Target, a NUDIX family hydrolase from Rothia: MDFRTTAAGHQYGVRASALIMHAGKLLTYSHHNKYFVPGGAVHVGEHSTDAVRREIREELGIDCTVRRLAFVGEHLFTVHGMPNHRIEFHYLVDVDSETVPITTRDEGHHYPCVWLPLQSLADYPLKPEFLTHELPQWDGELTHIATVE

Starting binder, a 124-residue nanobody: QVQLVESGGGLVQPGGSLRLSCAASGFDFEYYDMGWFRQDPGKEREFVAALSVVLGTTAYADSVKGRFTISRDNAKNTLYLQMNNPKPEDTAVYYCARGRLTDRRRAAEGVKYWGQGTQVTVSS

Folding the sequences together gives this model.
């Protein structure tokens, strides 16, 4: 069961996502002229590492190796007038890059997989936006990110 | 526990070469940015070179660019500094470092772990 609820006037949830890097590029998918890293909601009773493995299997149809937790994000933002409070775990994840499909799967929809150059992430509308600056500079230490939008 | 142990220092003639090694243990070596610093007696430690893991790029102080090369061997958990064409000004204690090294003006402040250092002396 996805963990997503409304409490104290906020939509509250926990997500986990994969930072899949190969040959100087980050794996994303394209939707409505924005770029997203693969991932999804952490289920109740599920560790975030298991959530990442599950989401990569569901979205890309492949196995992966979860390596490191790089970022923990706390994000406060509003979507269509609804305040959101999001906790997100960002893991470094290894895959066999030759097995990555040309499109994702997401609830019956297929979105193009796009490898973005790490050196120029800031030139793309990548979500979450903090990755454009923080990922290229990540030094190996787990980093806490807090945003209010 | 994190340990960084430098070796390979010594006396070298100008125009020669020397390779410094840093044996690393106690952490998952391949995921951390690392670098080399050096210190003259009575001065602050100064940045020499760094390797960015995510970008796979290297950065060098202007004074050593084109002469020194940083590299790593993840299978051996070892960081290297190849010092070609050393000059008397390169005489210093050289330190291996792990940390956030992206702001070179204040790179030493981003270091979390230092090695013990190894002396390099370039004969005058």
């Amino acid at each position: 069961m996805d963990f997503r609820t409304t409490a104290a006037g906020h939509q509250y949830g926990v997500r986990a996502s994969a930072l899949i890097m190969h040959a100087g590029k980050l794996l994303t998918y394209s939707h409505h002229n924005k770029y997203f890293v693969p991932g999804g909601a952490v289920h109740v009773g599920e560790h975030s590492t298991d959530a990442v493995r599950r989401e990569i299997r569901e979205e890309l149809g492949i196995d992966c190796t979860v390596r490191r937790l790089a970022f923990v994000g706390e994000h406060l933002f509003t979507v269509h007038g609804m305040p959101n409070h999001r906790i997100e775990f960002h893991y470094l994840v290894d895959v066999d890059s030759e097995t990555v499909p040309i499109t994702t799967r997401d609830e019956g929809h297929h979105y193009p997989c796009v490898w973005l150059p790490l050196q120029s992430l800031a030139d793309y509308p990548l979500k979450p936006e903090f990755l454009t600056h923080e990922l290229p500079q990540w030094d190996g230490e787990l980093t806490h990110i807090a945003t209010v939008e | 526990q994190v340990q960084l142990v430098e070796s390979g220092g010594g006396l070298v003639q100008p125009g020669g070469s020397l390779r410094l090694s840093c044996a690393a243990s106690g952490f998952d070596f391949e995921y951390y940015d690392m670098g080399w610093f050096r210190q003259d007696p009575g001065k602050e430690r100064e940045f020499v070179a760094a390797l960015s893991v995510v970008l796979g790029t290297t950065a060098y102080a202007d004074s050593v660019k084109g002469r020194f090369t940083i590299s790593r061997d993840n299978a051996k958990n070892t960081l290297y500094l190849q010092m070609n064409n050393p000059k008397p000004e390169d005489t210093a204690v050289y330190y291996c470092a792990r940390g956030r090294l992206t702001d070179r003006r204040r790179a030493a402040e981003g270091v979390k772990y230092w090695g013990q250092g190894t002396q390099v002396t370039v004969s005058s």

The site on the target spanned strand residues including R67, R68 and L92, a helical stretch from L135 to Q137, and loops carrying L118, Q119 and W138 to L142. The binder's CDR1 lay against R67, R68 and the acidic D139–E141 segment, CDR2 covered a largely nonpolar patch around L118 and P136, and CDR3 supplied basic side chains to the target's carboxylates. Residues are numbered sequentially along each chain, not by an antibody scheme.

All complexes were modelled, and every binding outcome is a prediction drawn from those models rather than a measurement. Each mutant was built on and compared with the parent, the best design up to that point.

## Mutant 1: Y31W, T102N, R106Q

In CDR1, Y31 had rested against the target's R67, R68 and L92. In CDR3, T102 had touched target Q137, while R106 had no stable contact. With these changes, the binder was predicted to bind far less tightly. No reliable pose emerged, so the loss could not be traced to any one change.

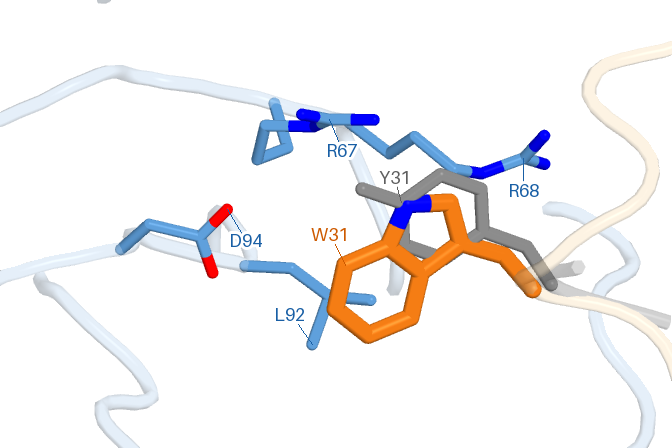
Y31W beside target R67, R68, L92 and D94, with the old side chain gray, the new one orange and target residues blue. Throughout, dashed lines are the polar contacts of just the one model drawn; the text goes by what most predictions agree on, which may be fewer bonds.

## Mutant 2: T102N

This change alone replaced the threonine lying against target Q137. The mutant was a weaker predicted hit than the parent. N102 hydrogen-bonded to the Q137 backbone, and binder Y31 gained a hydrogen bond to target R67. These bonds may not have repaid the loss of threonine's packing, although the contacts did not settle the cause.

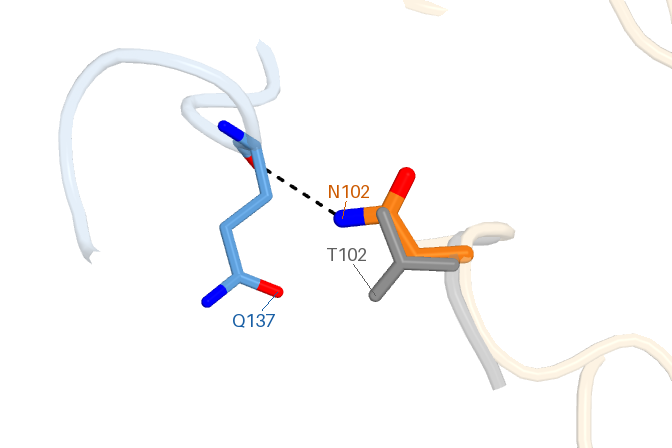
T102N beside target Q137.

## Mutant 3: Y31R, S52R, L55R

Arginine replaced Y31, which had packed against target R67, R68 and L92, and two CDR2 residues: S52, which grazed target P136, and L55, which covered L118, Q119 and P136. All told, the mutant was predicted to bind far more weakly and had no dependable pose. Positive charge beside the target's arginines or over its nonpolar patch could each have contributed.

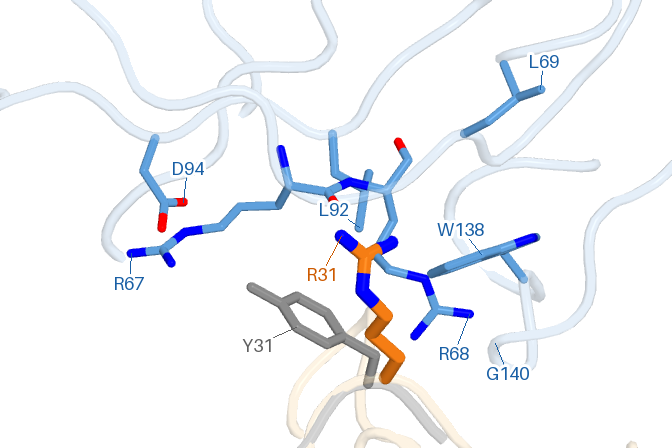
Y31R, laid onto the parent's pose, with nearby target residues including R67, R68 and L92.

## Mutant 4: V54Y, L55P, R98Q

V54 had nestled among target L118, L135, P136 and W138, with L55 alongside on L118, Q119 and P136. R98 in CDR3 had formed a salt bridge with target E141. The changes severely compromised predicted affinity, and the binder found no convincing placement. Crowding by tyrosine, a backbone constrained by proline and the loss of arginine's charge were all plausible causes.

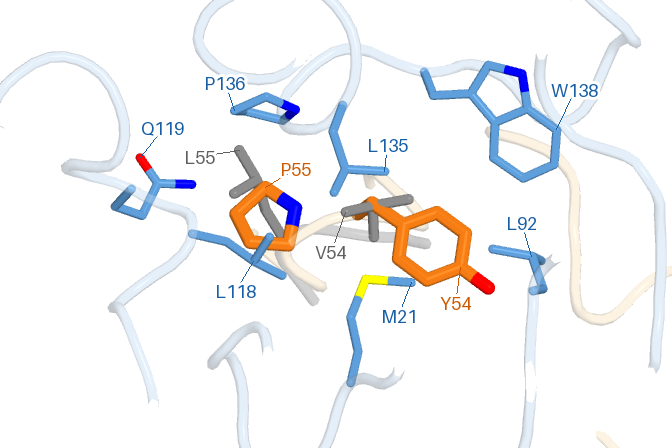
V54Y and L55P with target residues including L118, Q119, P136 and W138.

## Mutant 5: L55G

This change removed the side chain that had lain across target L118, Q119 and P136. It sharply reduced predicted affinity and left the pose uncertain. Glycine offers no side chain to bury and makes a loop more flexible, so leucine probably served both to cover this patch and to steady CDR2.

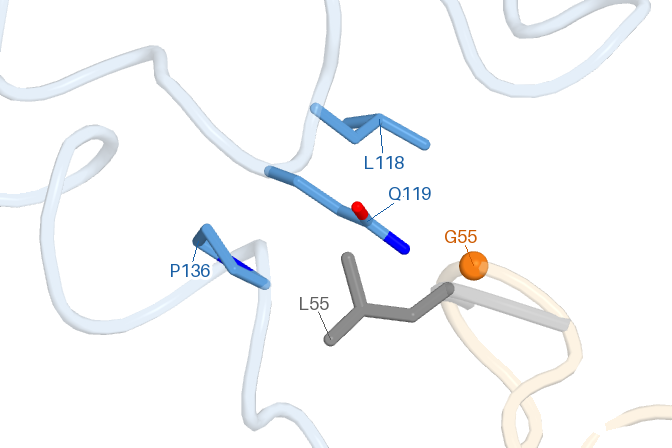
L55G beside target L118, Q119 and P136.

## Mutant 6: Y32F, D33E, L55Y

In CDR1, Y32 had hydrogen-bonded to target R68 and packed against R68, G140 and E141, while D33 had lain against D139, sharing a backbone hydrogen bond with it. L55 had covered target L118, Q119 and P136. With these changes, the modelled binder appeared to bind much less tightly.

F32 kept the packing but lost the hydrogen bond. E33 and Y55 retained their predecessors' contacts, and binder V53 newly touched target W138 and D139. So little was lost that the contacts did not explain the large drop. A longer acid beside D139 or a bulky ring in place of leucine may have fitted poorly.

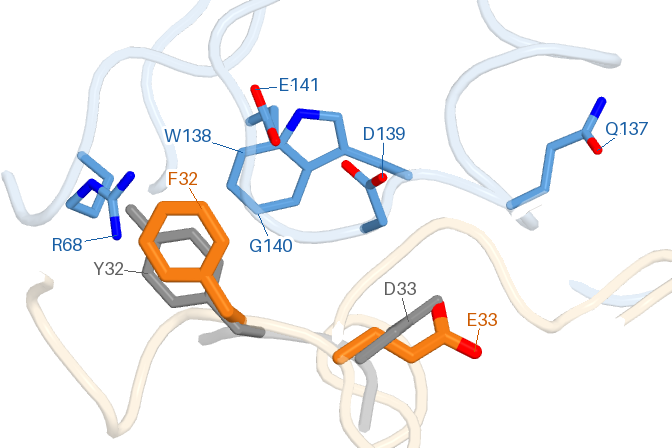
Y32F and D33E with target R68 and Q137 to E141.

## Mutant 7: R100P

R100 in CDR3 had formed a salt bridge with target E134, packed against D139 and hydrogen-bonded to it through the backbone. The proline mutant was a far weaker predicted hit than the parent, with no trustworthy pose. Proline lacks both a positive charge and a backbone NH, and it restricts loop shape, which probably made it a poor partner for this acidic surface.

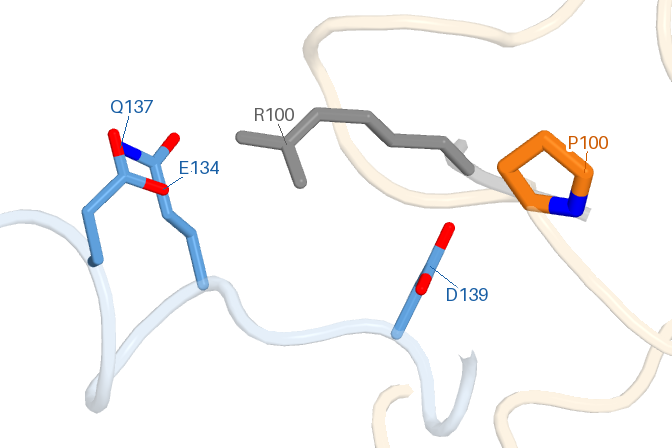
R100P with target E134, Q137 and D139.

## Mutant 8: D28Y, Y31K, T102N

D28 in CDR1 had formed a salt bridge with target R68, Y31 had rested on R67, R68 and L92, and T102 had touched Q137. Overall, this mutant was predicted to bind far more weakly and could not be placed reliably. Removing an acid and adding a base opposite two target arginines was a likely cost, though the changes were not separated.

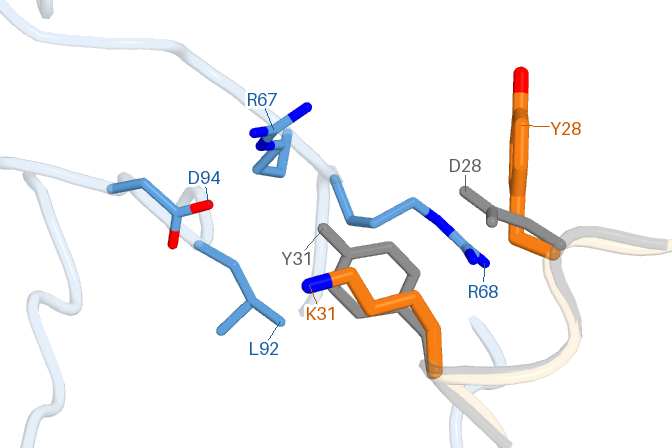
D28Y and Y31K, laid onto the parent's pose, with target R67, R68, L92 and D94.

## Mutant 9: Y31W, T102N, D103P

Y31 had packed against target R67, R68 and L92, and T102 against Q137, while D103 in CDR3 had made no lasting contact. Together, the changes boosted predicted affinity, and this mutant became the parent with all three carried forward.

W31 lay against target M21, R67 and L92 and made a backbone hydrogen bond to R68. Binder D28 and E30 gained salt bridges to R67, and D28 also packed against R68, while V54 lost contact with target L135. Neither N102 nor P103 held a steady contact.

The larger indole may have reached more nonpolar surface, and proline may have shaped CDR3. Mutant 1, however, shared Y31W and T102N and fared far worse. The result therefore depended on including D103P, leaving R106 intact, or both, and could not be credited to tryptophan alone.

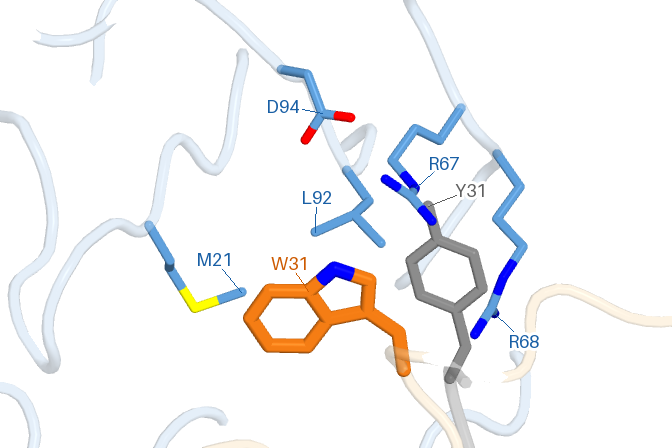
Y31W with target M21, R67, R68, L92 and D94.

## Mutant 10: D33N

D33 had lain against target D139, joined to it by a hydrogen bond between their backbones. Changing it to asparagine greatly enhanced predicted affinity, and this mutant became the parent.

N33 kept both contacts. Binder R100 gained packing against target E141 and hydrogen bonds to the backbones of E141 and L142. In this model it also formed a salt bridge with D139 and a hydrogen bond with T143. Binder D28 lost its packing against target R68, and Y32 lost its hydrogen bond to that residue.

Asparagine is nearly the same shape as aspartate but neutral, so it probably relieved repulsion from D139 and let R100 settle along the acidic segment. Consistent with this, D33E in mutant 6 had kept the charge, though alongside other changes.

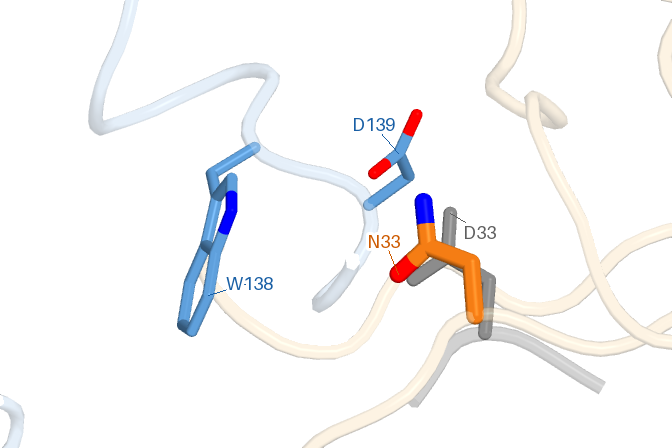
D33N beside target W138 and D139.

## Mutant 11: D28R

D28 had formed salt bridges with both target R67 and R68. With arginine there, the binder was predicted to bind far less tightly. R28 made no stable contact, binder E30 lost its bridge to R67, and W31 left target M21 and L92. New packing of W31 on target R68 and of R100 on D139 did not compensate. Reversing the charge probably repelled the arginine pair and displaced CDR1.

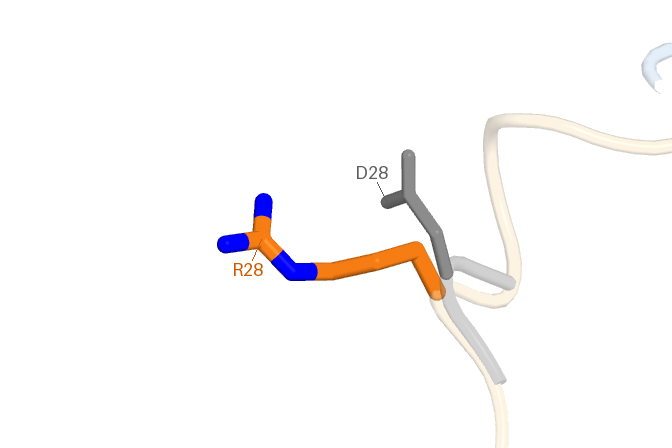
D28R, with the parent laid onto the mutant's pose and no target residue close enough to be drawn.

## Mutant 12: Y32I, G99T, L101Y

Y32 had packed against target R68, G140 and E141. In CDR3, G99 had only brushed target D139 and E141, and L101 had brushed D139. The mutant was a much weaker predicted hit than the parent and lacked a credible pose. Isoleucine may have failed to replace the flat ring, or the larger CDR3 side chains may have crowded the interface.

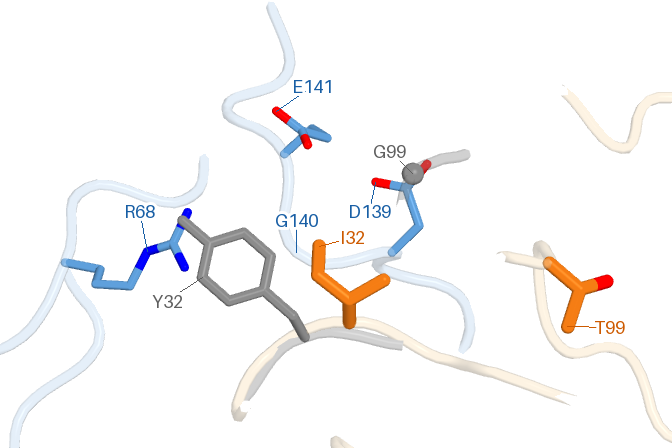
Y32I and G99T with target R68, D139, G140 and E141.

## Mutant 13: D28E, V54S, R100Y

D28 had bridged target R67 and R68, V54 had packed against L118, P136 and W138, and R100 had engaged D139, E141, L142 and T143. Taken together, the changes gave far weaker predicted binding and no settled pose. D28E preserved the charge, so the loss of valine's nonpolar surface or of arginine's polar network seemed the likelier cause, although none was tested alone.

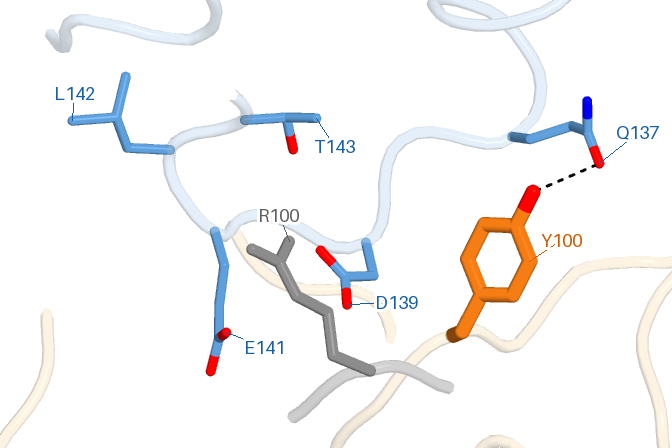
R100Y with target Q137, D139, E141, L142 and T143.

## Mutant 14: Y32A, G99Y, R104T

Y32 had lain against target R68, G140 and E141. G99 had sat at the edge of contact with D139 and E141, as had R104 with Q137. The changes badly compromised predicted affinity, and the pose was again unresolved. As in mutant 12, the ring at binder position 32 was lost and a side chain was added at 99, and either could have disturbed the fit.

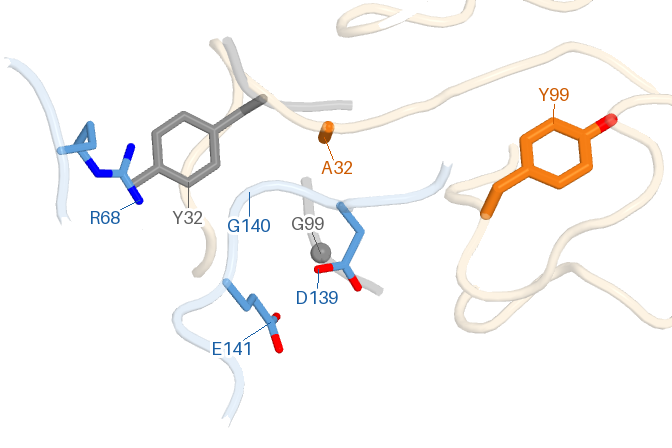
Y32A and G99Y with target R68, D139, G140 and E141.

## Mutant 15: R104S

R104 in CDR3 had only grazed target Q137. The change to serine was roughly neutral with respect to predicted affinity, and the parent was retained. S104 made no steady contact, suggesting that this position contributed little to the interface.

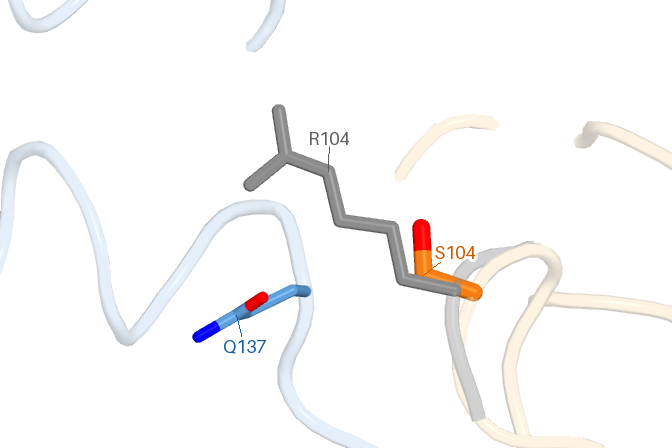
R104S near target Q137.

## Final design and the target's preferences

The best design was mutant 10, carrying Y31W, D33N, T102N and D103P. It was predicted to bind far more strongly than the starting nanobody, with a confidently modelled interface.

Final binder: QVQLVESGGGLVQPGGSLRLSCAASGFDFEWYNMGWFRQDPGKEREFVAALSVVLGTTAYADSVKGRFTISRDNAKNTLYLQMNNPKPEDTAVYYCARGRLNPRRRAAEGVKYWGQGTQVTVSS

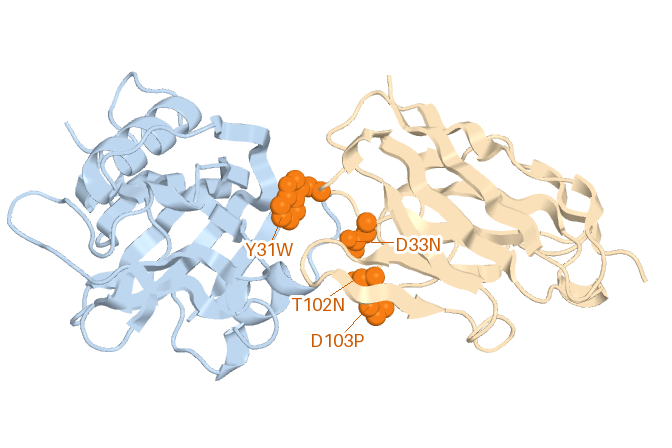
The final complex, with the target pale blue, the binder pale orange and the side chains that differ from the start as orange spheres.

The predictions favored a binder matched to three regions of the target. Opposite R67 and R68, they favored an acid at binder position 28, supported by E30, and an aromatic residue at 31, where tryptophan reached target M21 and L92. Over the target's L118, P136 and W138 patch, they favored the aliphatic pair V54 and L55. Along target D139 to T143, they favored a neutral amide at binder position 33 and arginine at 100, with Y32, R98 and K112 also engaging E141.

The clearest things to avoid were a positive charge at binder position 28, a negative charge at 33, glycine at 55 and proline at 100. Replacing Y32, V54 or G99 also accompanied large predicted losses, but only in combination with other changes. Position 104 tolerated serine, while asparagine at 102 was unfavorable alone and was retained only as part of a favorable combination.